Side-chain substitutions in an antibody Fv directed at a DUF465 protein

A tyrosine stands among the acidic and amide side chains of a helix in the target, a DUF465 domain-containing protein from Pseudomonadota. It offers an antibody both an aromatic face and a hydroxyl group. All structures and binding effects described here are computational estimates that have yet to be confirmed by experiment.

Target sequence: MTVESIAVSNNQPVELFDARSRIAHLEAKVEQADYLLAEALDSSVDYEDMLRKMQMAQKTLKEALGQERELMRLA

Starting Fv: VH: EVQLVESGGGLVQPGGSLRLSCAASGFTFRIRFIHWVRQAPGKGLEWVASIDLRRGNTYYADSVKGRFTISADTSKNTAYLQMNSLRAEDTAVYYCARGSGLGLEYWGQGTLVTVSS VL: DIQMTQSPSSLSASVGDRVTITCRASQRLDDYESVAWYQQKPGKAPKLLIYSTDYLQSGVPSRFSGSRSGTDFTLTISSLQPEDFATYYCQQFYFYRPGTFGQGTKVEIK

Binder residues are marked HC (heavy chain) or LC (light chain) and numbered sequentially along each chain; unmarked residues belong to the target. Initially, HC Phe33 and LC Tyr96 lie against the tyrosine, Tyr35, while HC Arg55 forms a salt bridge with Glu31. LC Tyr51 and LC Tyr55 cover Met56. Each variant is compared with the parent sequence, meaning the best design so far, which changes only when a variant improves on it.

Variant 1. HC I31P has an adverse predicted effect on complex formation. In the parent sequence, this CDR-H1 isoleucine rests against Asp42, in a target loop; with proline, the Fv cannot be placed with confidence. Proline shortens the side chain and restricts the backbone, and either change could be responsible.

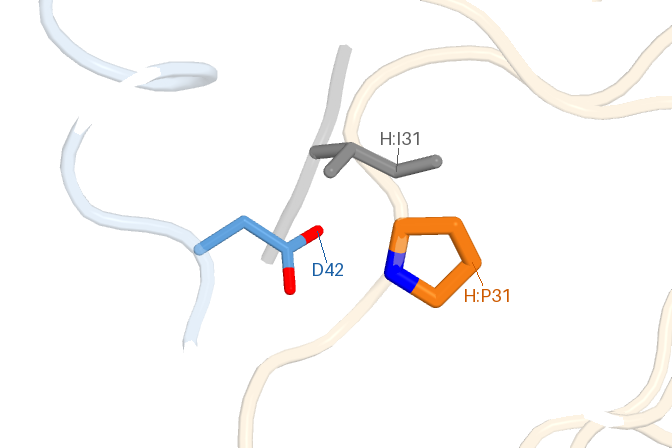
HC I31P beside target Asp42, with the old side chain gray, the new one orange and target residues blue, as in all close-ups. Here and below, any dashes link polar atoms that lie close in one sampled model; the text follows the consensus of the predictions, so the two can differ.

Variant 2. Introducing LC Y96S lowers the predicted affinity for the target. The CDR-L3 tyrosine lies across Glu31, Gln32 and Tyr35, whereas the serine variant has no reliable binding orientation. Serine keeps a hydroxyl group but is probably too short to reach this helix face.

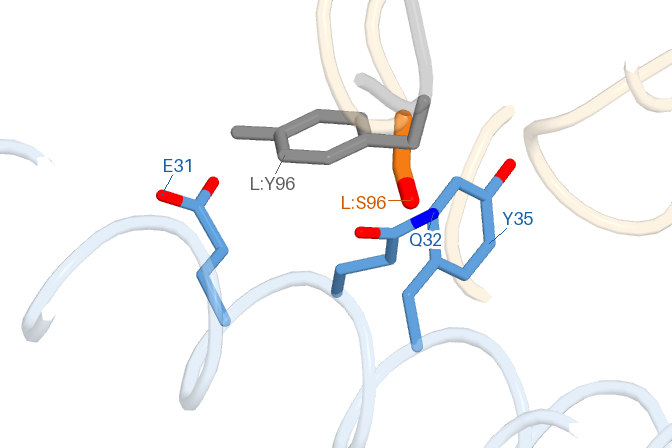
LC Y96S with target Glu31, Gln32 and Tyr35.

Variant 3. Computed affinity following HC R32G is essentially unchanged. The CDR-H1 arginine has no consistent partner, and glycine only grazes Glu39. Elsewhere, LC Asp31 gains a hydrogen bond to Gln67. Although acidic target residues are nearby, the arginine apparently contributes little.

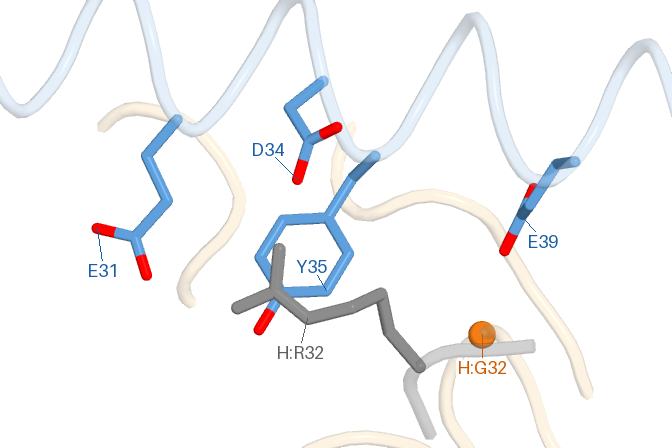
HC R32G with target Glu31, Asp34, Tyr35 and Glu39.

Variant 4. LC Y55N makes no appreciable difference to modelled complex formation. The CDR-L2 tyrosine contacts Met56, and asparagine makes no lasting contact in its place. Aromatic rings generally pair well with methionine, but this one seems dispensable, perhaps because LC Tyr51 also covers Met56.

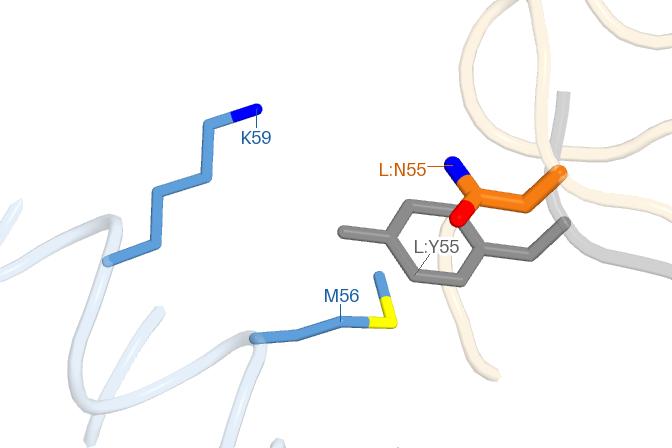
LC Y55N with target Met56 and Lys59.

Variant 5. Introducing HC G26K reduces the expected affinity. The glycine, in CDR-H1, just brushes Ser44, and the lysine variant yields no dependable model of the complex. So light a contact hardly explains the loss. Glycine may permit a backbone conformation that is unfavorable for lysine.

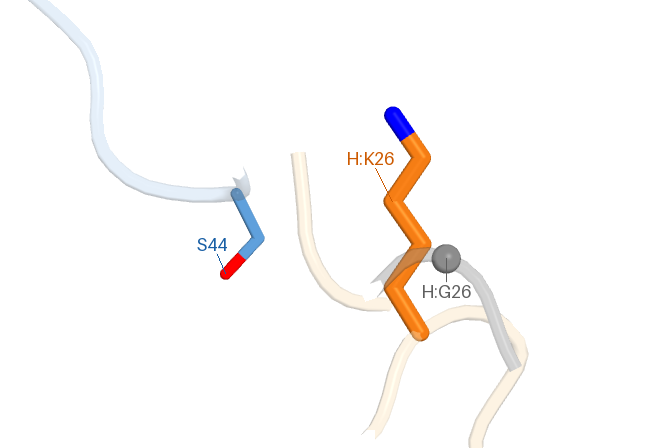
HC G26K beside target Ser44.

Variant 6. Predicted affinity following LC Y55G stays about level. Removing the side chain abolishes its contact with Met56, while the neighboring LC Asp54 gains a salt bridge to Lys59. The new ion pair may compensate, but the similar result with asparagine suggests that there is little to compensate for.

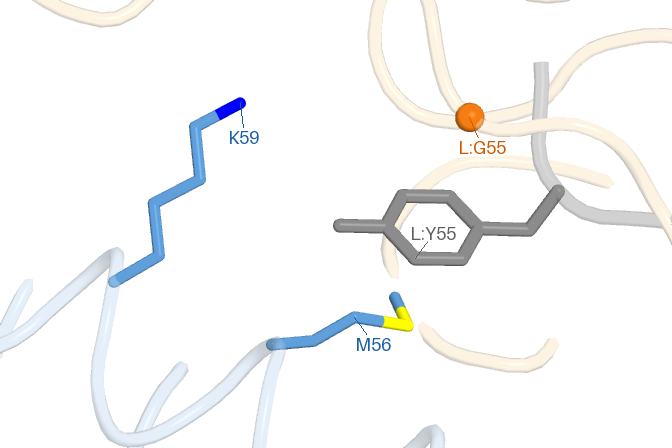
LC Y55G with target Met56 and Lys59.

Variant 7. LC Y51T and LC S52K together have little consequence for predicted complex formation. The framework position LC 51 loses its hold on Met56. In CDR-L2, lysine replaces a serine that scarcely reaches Met56, and it both lies along that residue and hydrogen-bonds to Gln32. Its hydrocarbon stem may stand in for the lost ring, although the two effects cannot be separated.

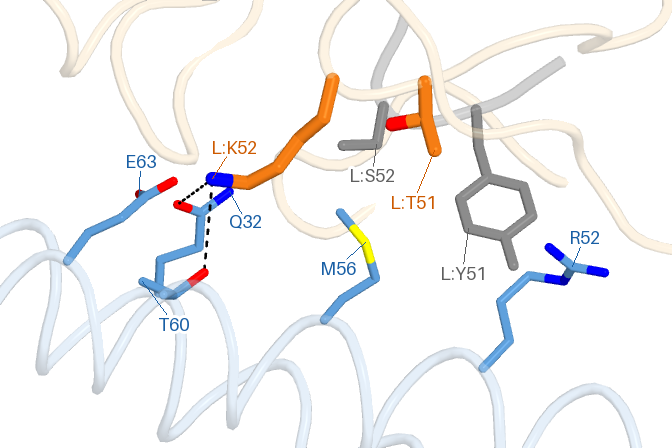
LC Y51T and LC S52K with target Gln32, Arg52, Met56, Thr60 and Glu63.

Variant 8. Introducing LC Y32R leaves the computed affinity much as it is. Tyrosine and arginine both rest on His25 from this CDR-L1 position. Each has a long side chain with a flat end, which may be all that the contact requires.

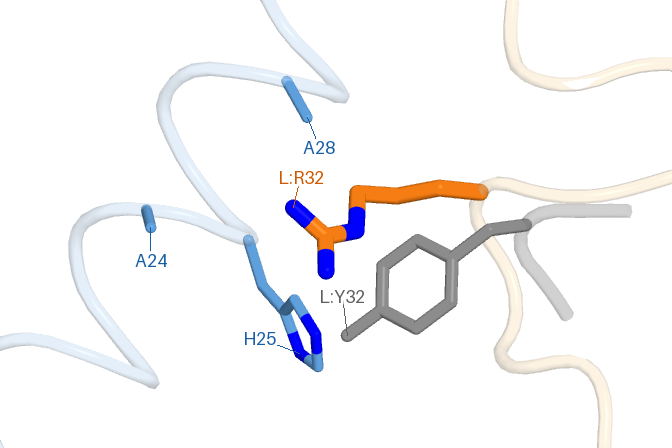
LC Y32R with target Ala24, His25 and Ala28.

Variant 9. Predicted affinity following HC R32N and HC S100E is lower. In the parent sequence, HC Arg32 has no steady partner and HC Ser100, in CDR-H3, lightly touches Glu39 and Lys53. The variant's position on the target is uncertain. Glutamate could crowd the site or repel Glu39, and the tolerance of HC R32G points suspicion toward HC S100E, but neither substitution is tested alone.

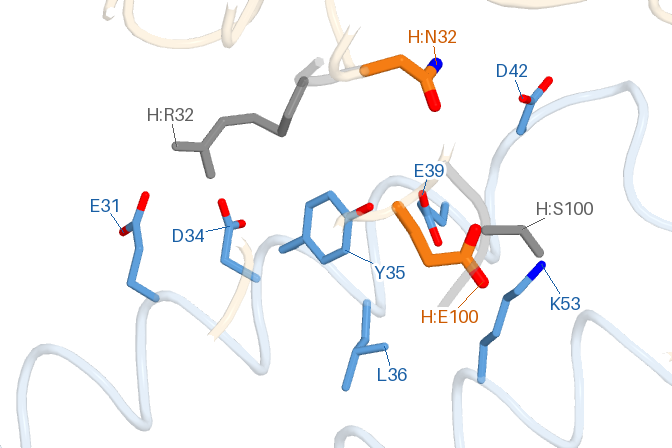
HC R32N and HC S100E, with the variant superposed on the parent's pose, near target Tyr35, Glu39, Asp42 and Lys53.

Variant 10. For HC S100V, the modelled consequence for complex formation is a loss. Serine sits at the margin of Glu39 and Lys53, and with valine no convincing complex emerges. Since valine is uncharged, repulsion cannot account for both results at this position. A need for a small residue would fit both.

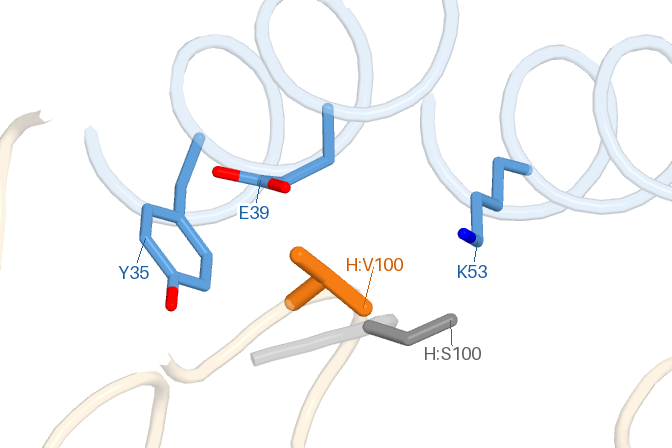
HC S100V with target Tyr35, Glu39 and Lys53.

Variant 11. Introducing HC R32Y and HC L102F raises the predicted affinity. Where arginine was unengaged, HC Tyr32 lies against Glu39 and Asp42 and hydrogen-bonds to the latter. In CDR-H3, leucine only skimmed Gln32 and Leu36, whereas HC Phe102 settles on Leu36 and Met56, a nonpolar surface suited to its ring. The Fv shifts, giving HC Arg98 a hydrogen bond to Ser44 and bringing HC Glu105 near the like-charged Glu39. Either ring, or both, may supply the gain. This variant becomes the parent sequence.

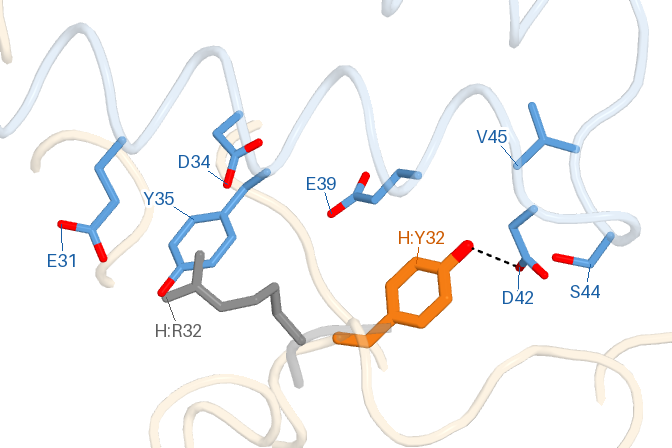
HC R32Y with nearby target residues, including Tyr35, Glu39, Asp42 and Ser44.

Variant 12. Computed affinity following LC Y96K is higher. In the current parent sequence, LC Tyr96 contacts Tyr35 and hydrogen-bonds to Glu39; lysine instead runs alongside Glu31 and forms a salt bridge with it. Unlike serine, lysine offers reach and a complementary charge, which plausibly explains the difference. The Fv moves again, and the backbone of HC Gly101 gains hydrogen bonds to Gln32 and Glu39. HC Arg98 leaves Ser44 and approaches the like-charged Lys53, while LC Tyr32 releases Lys29 and Gln67. The substitution is carried forward.

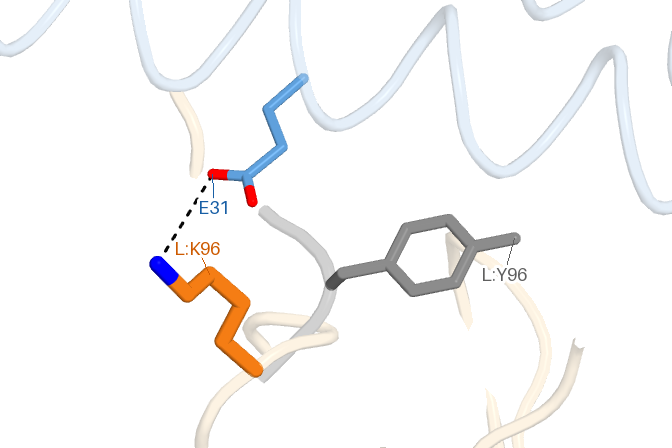
LC Y96K beside target Glu31, with the previous binder superposed on the new pose.

Variant 13. LC D30T with LC S58A makes no clear difference to predicted complex formation. In CDR-L1, threonine rests on His25, which aspartate only grazes. In CDR-L2, serine brushes Glu48 and Arg52, and alanine keeps just the faint contact with Arg52. These small changes at the rim appear either to matter little or to cancel.

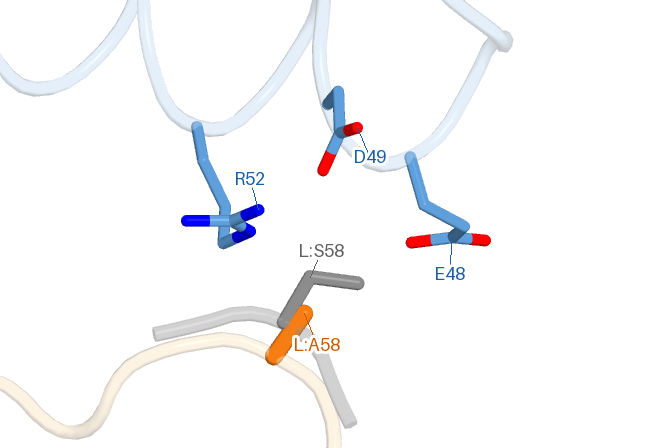
LC S58A with target Glu48, Asp49 and Arg52.

Variant 14. Introducing HC G101P increases the expected affinity. Glycine's backbone hydrogen bonds to Gln32 and Glu39 are lost, and the proline ring fits against Gln32, Tyr35 and Leu36. Proline has no backbone NH to donate, but it adds nonpolar surface and may hold CDR-H3 in a useful shape. LC Asp30 now contacts His25, and the backbones of LC Tyr32 and LC Leu56 hydrogen-bond to Gln32 and Arg52, respectively. LC Asp31 loses its packing against Lys29, as does LC Tyr51 against Arg52. The proline joins the parent sequence.

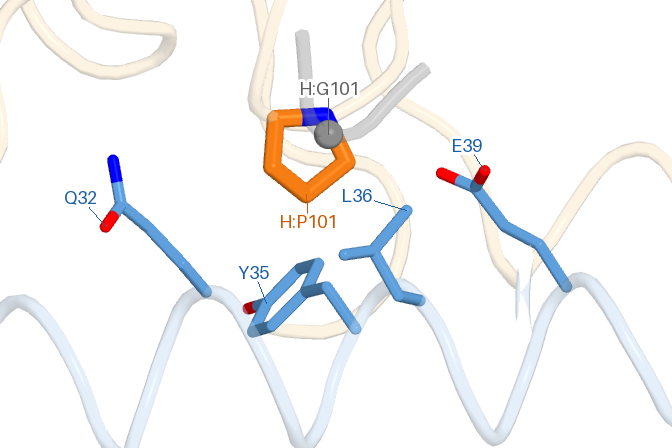
HC G101P with target Gln32, Tyr35, Leu36 and Glu39.

Variant 15. Predicted affinity following HC P101Q turns out lower. Glutamine retains contact with Gln32, Tyr35 and Leu36 and adds a hydrogen bond to Glu39. Elsewhere, HC Arg55 meets Tyr35 and LC Asp31 meets Lys29, but LC Ser52 parts from Met56, LC Ser58 from Asp49 and LC Tyr94 from Gln32. An extra local bond apparently cannot offset the loss of proline's rigidity and the altered seating of the light chain.

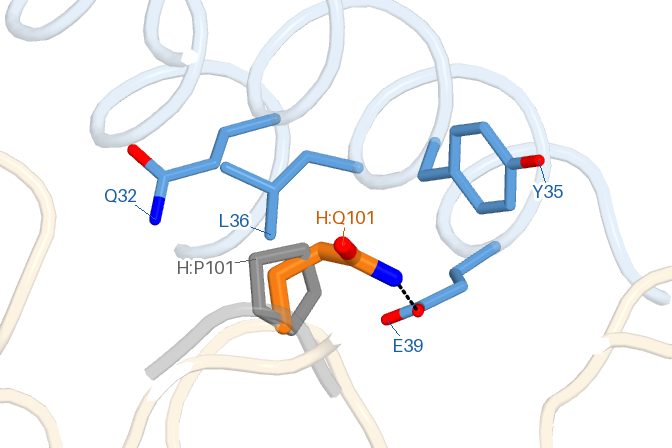
HC P101Q with target Gln32, Tyr35, Leu36 and Glu39.

Variant 16. HC P101A brings a computed loss in complex formation. Alanine still contacts Gln32 and Leu36 and restores a backbone hydrogen bond to Glu39, but it does not reach Tyr35. Because glutamine reaches Tyr35 and also falls short, the advantage of proline more likely lies in its ring shape and backbone constraint than in that contact alone.

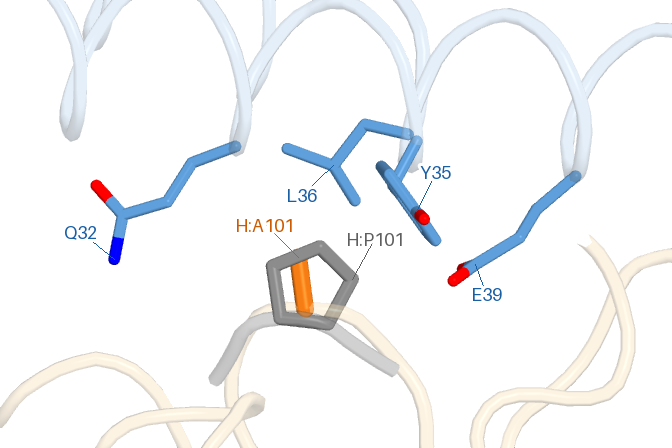
HC P101A with target Gln32, Tyr35, Leu36 and Glu39.

Variant 17. Introducing HC G99H sharply lowers the predicted affinity. Both glycine and histidine make only glancing contact with Glu39, so the local contacts do not explain the drop. HC Arg55 gains packing against Glu31, and LC Tyr32 against Lys29, but CDR-L2 loses its contact with Met56 through LC Ser52 and its hydrogen bonds to Arg52 and Asp49. A bulky residue here may distort CDR-H3 and thereby unseat the light chain.

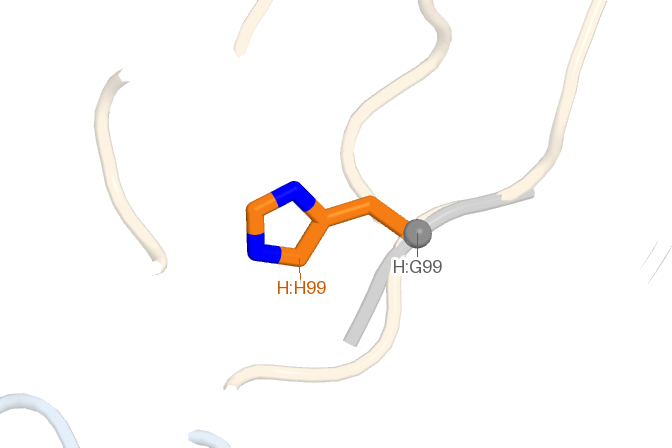
HC G99H, with no target residue near enough to be drawn.

Variant 18. Modelled affinity following HC P101L is far lower. Leucine contacts Gln32 and Leu36 but not Tyr35, and LC Asp30, LC Ser52 and LC Ser58 lose their respective partners His25, Met56 and Asp49. Hydrophobicity alone therefore seems insufficient. The branched side chain probably fits poorly where proline's compact ring sits, and it constrains the backbone less.

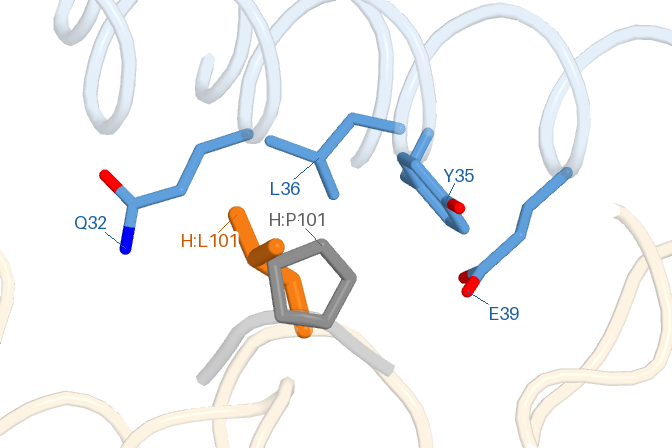
HC P101L with target Gln32, Tyr35, Leu36 and Glu39.

The best design overall is variant 14, which carries HC R32Y, HC G101P, HC L102F and LC Y96K. Its interface is modelled with confidence, and its predicted binding is far better than that of the starting Fv.

Final Fv: VH: EVQLVESGGGLVQPGGSLRLSCAASGFTFRIYFIHWVRQAPGKGLEWVASIDLRRGNTYYADSVKGRFTISADTSKNTAYLQMNSLRAEDTAVYYCARGSPFGLEYWGQGTLVTVSS VL: DIQMTQSPSSLSASVGDRVTITCRASQRLDDYESVAWYQQKPGKAPKLLIYSTDYLQSGVPSRFSGSRSGTDFTLTISSLQPEDFATYYCQQFYFKRPGTFGQGTKVEIK

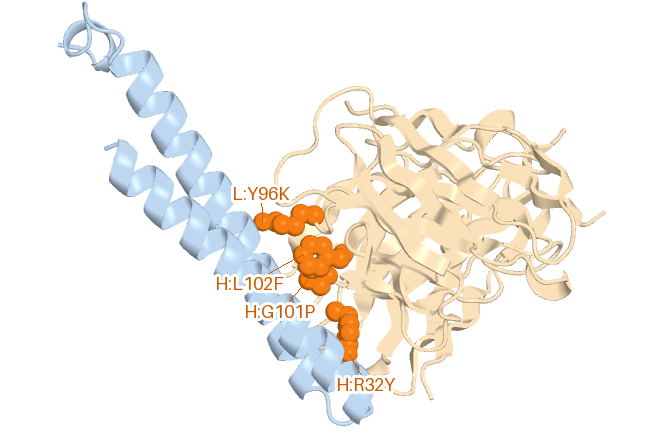
The complete final complex, with the target pale blue, the binder pale orange and side chains that differ from the start shown as orange spheres.

The predictions favor a binder that covers Gln32, Tyr35, Leu36 and Met56 with ring-shaped side chains. Proline at HC 101 is preferred to every alternative tried, with HC Phe33 and LC Phe95 also lying against Tyr35. HC Phe102, spanning Leu36 and Met56, and HC Tyr32, engaging Glu39 and Asp42, are supported as a pair. The acidic residues of the Tyr35 helix suit long, basic partners: LC Lys96 and HC Arg55 for Glu31, and HC Arg54 for Asp34, though only the lysine is tested by substitution.

The light-chain rim appears more permissive. In the backgrounds tested, LC 55 does without its ring and LC 32 accepts arginine. The models disfavor serine at LC 96, proline at HC 31, and larger replacements for HC Gly26, HC Gly99 and HC Ser100, even though these small residues have little contact with the target when substituted. Above all, they favor keeping CDR-H3 compact at HC 99 and HC 100, rigid at HC 101, and the light chain seated beside it.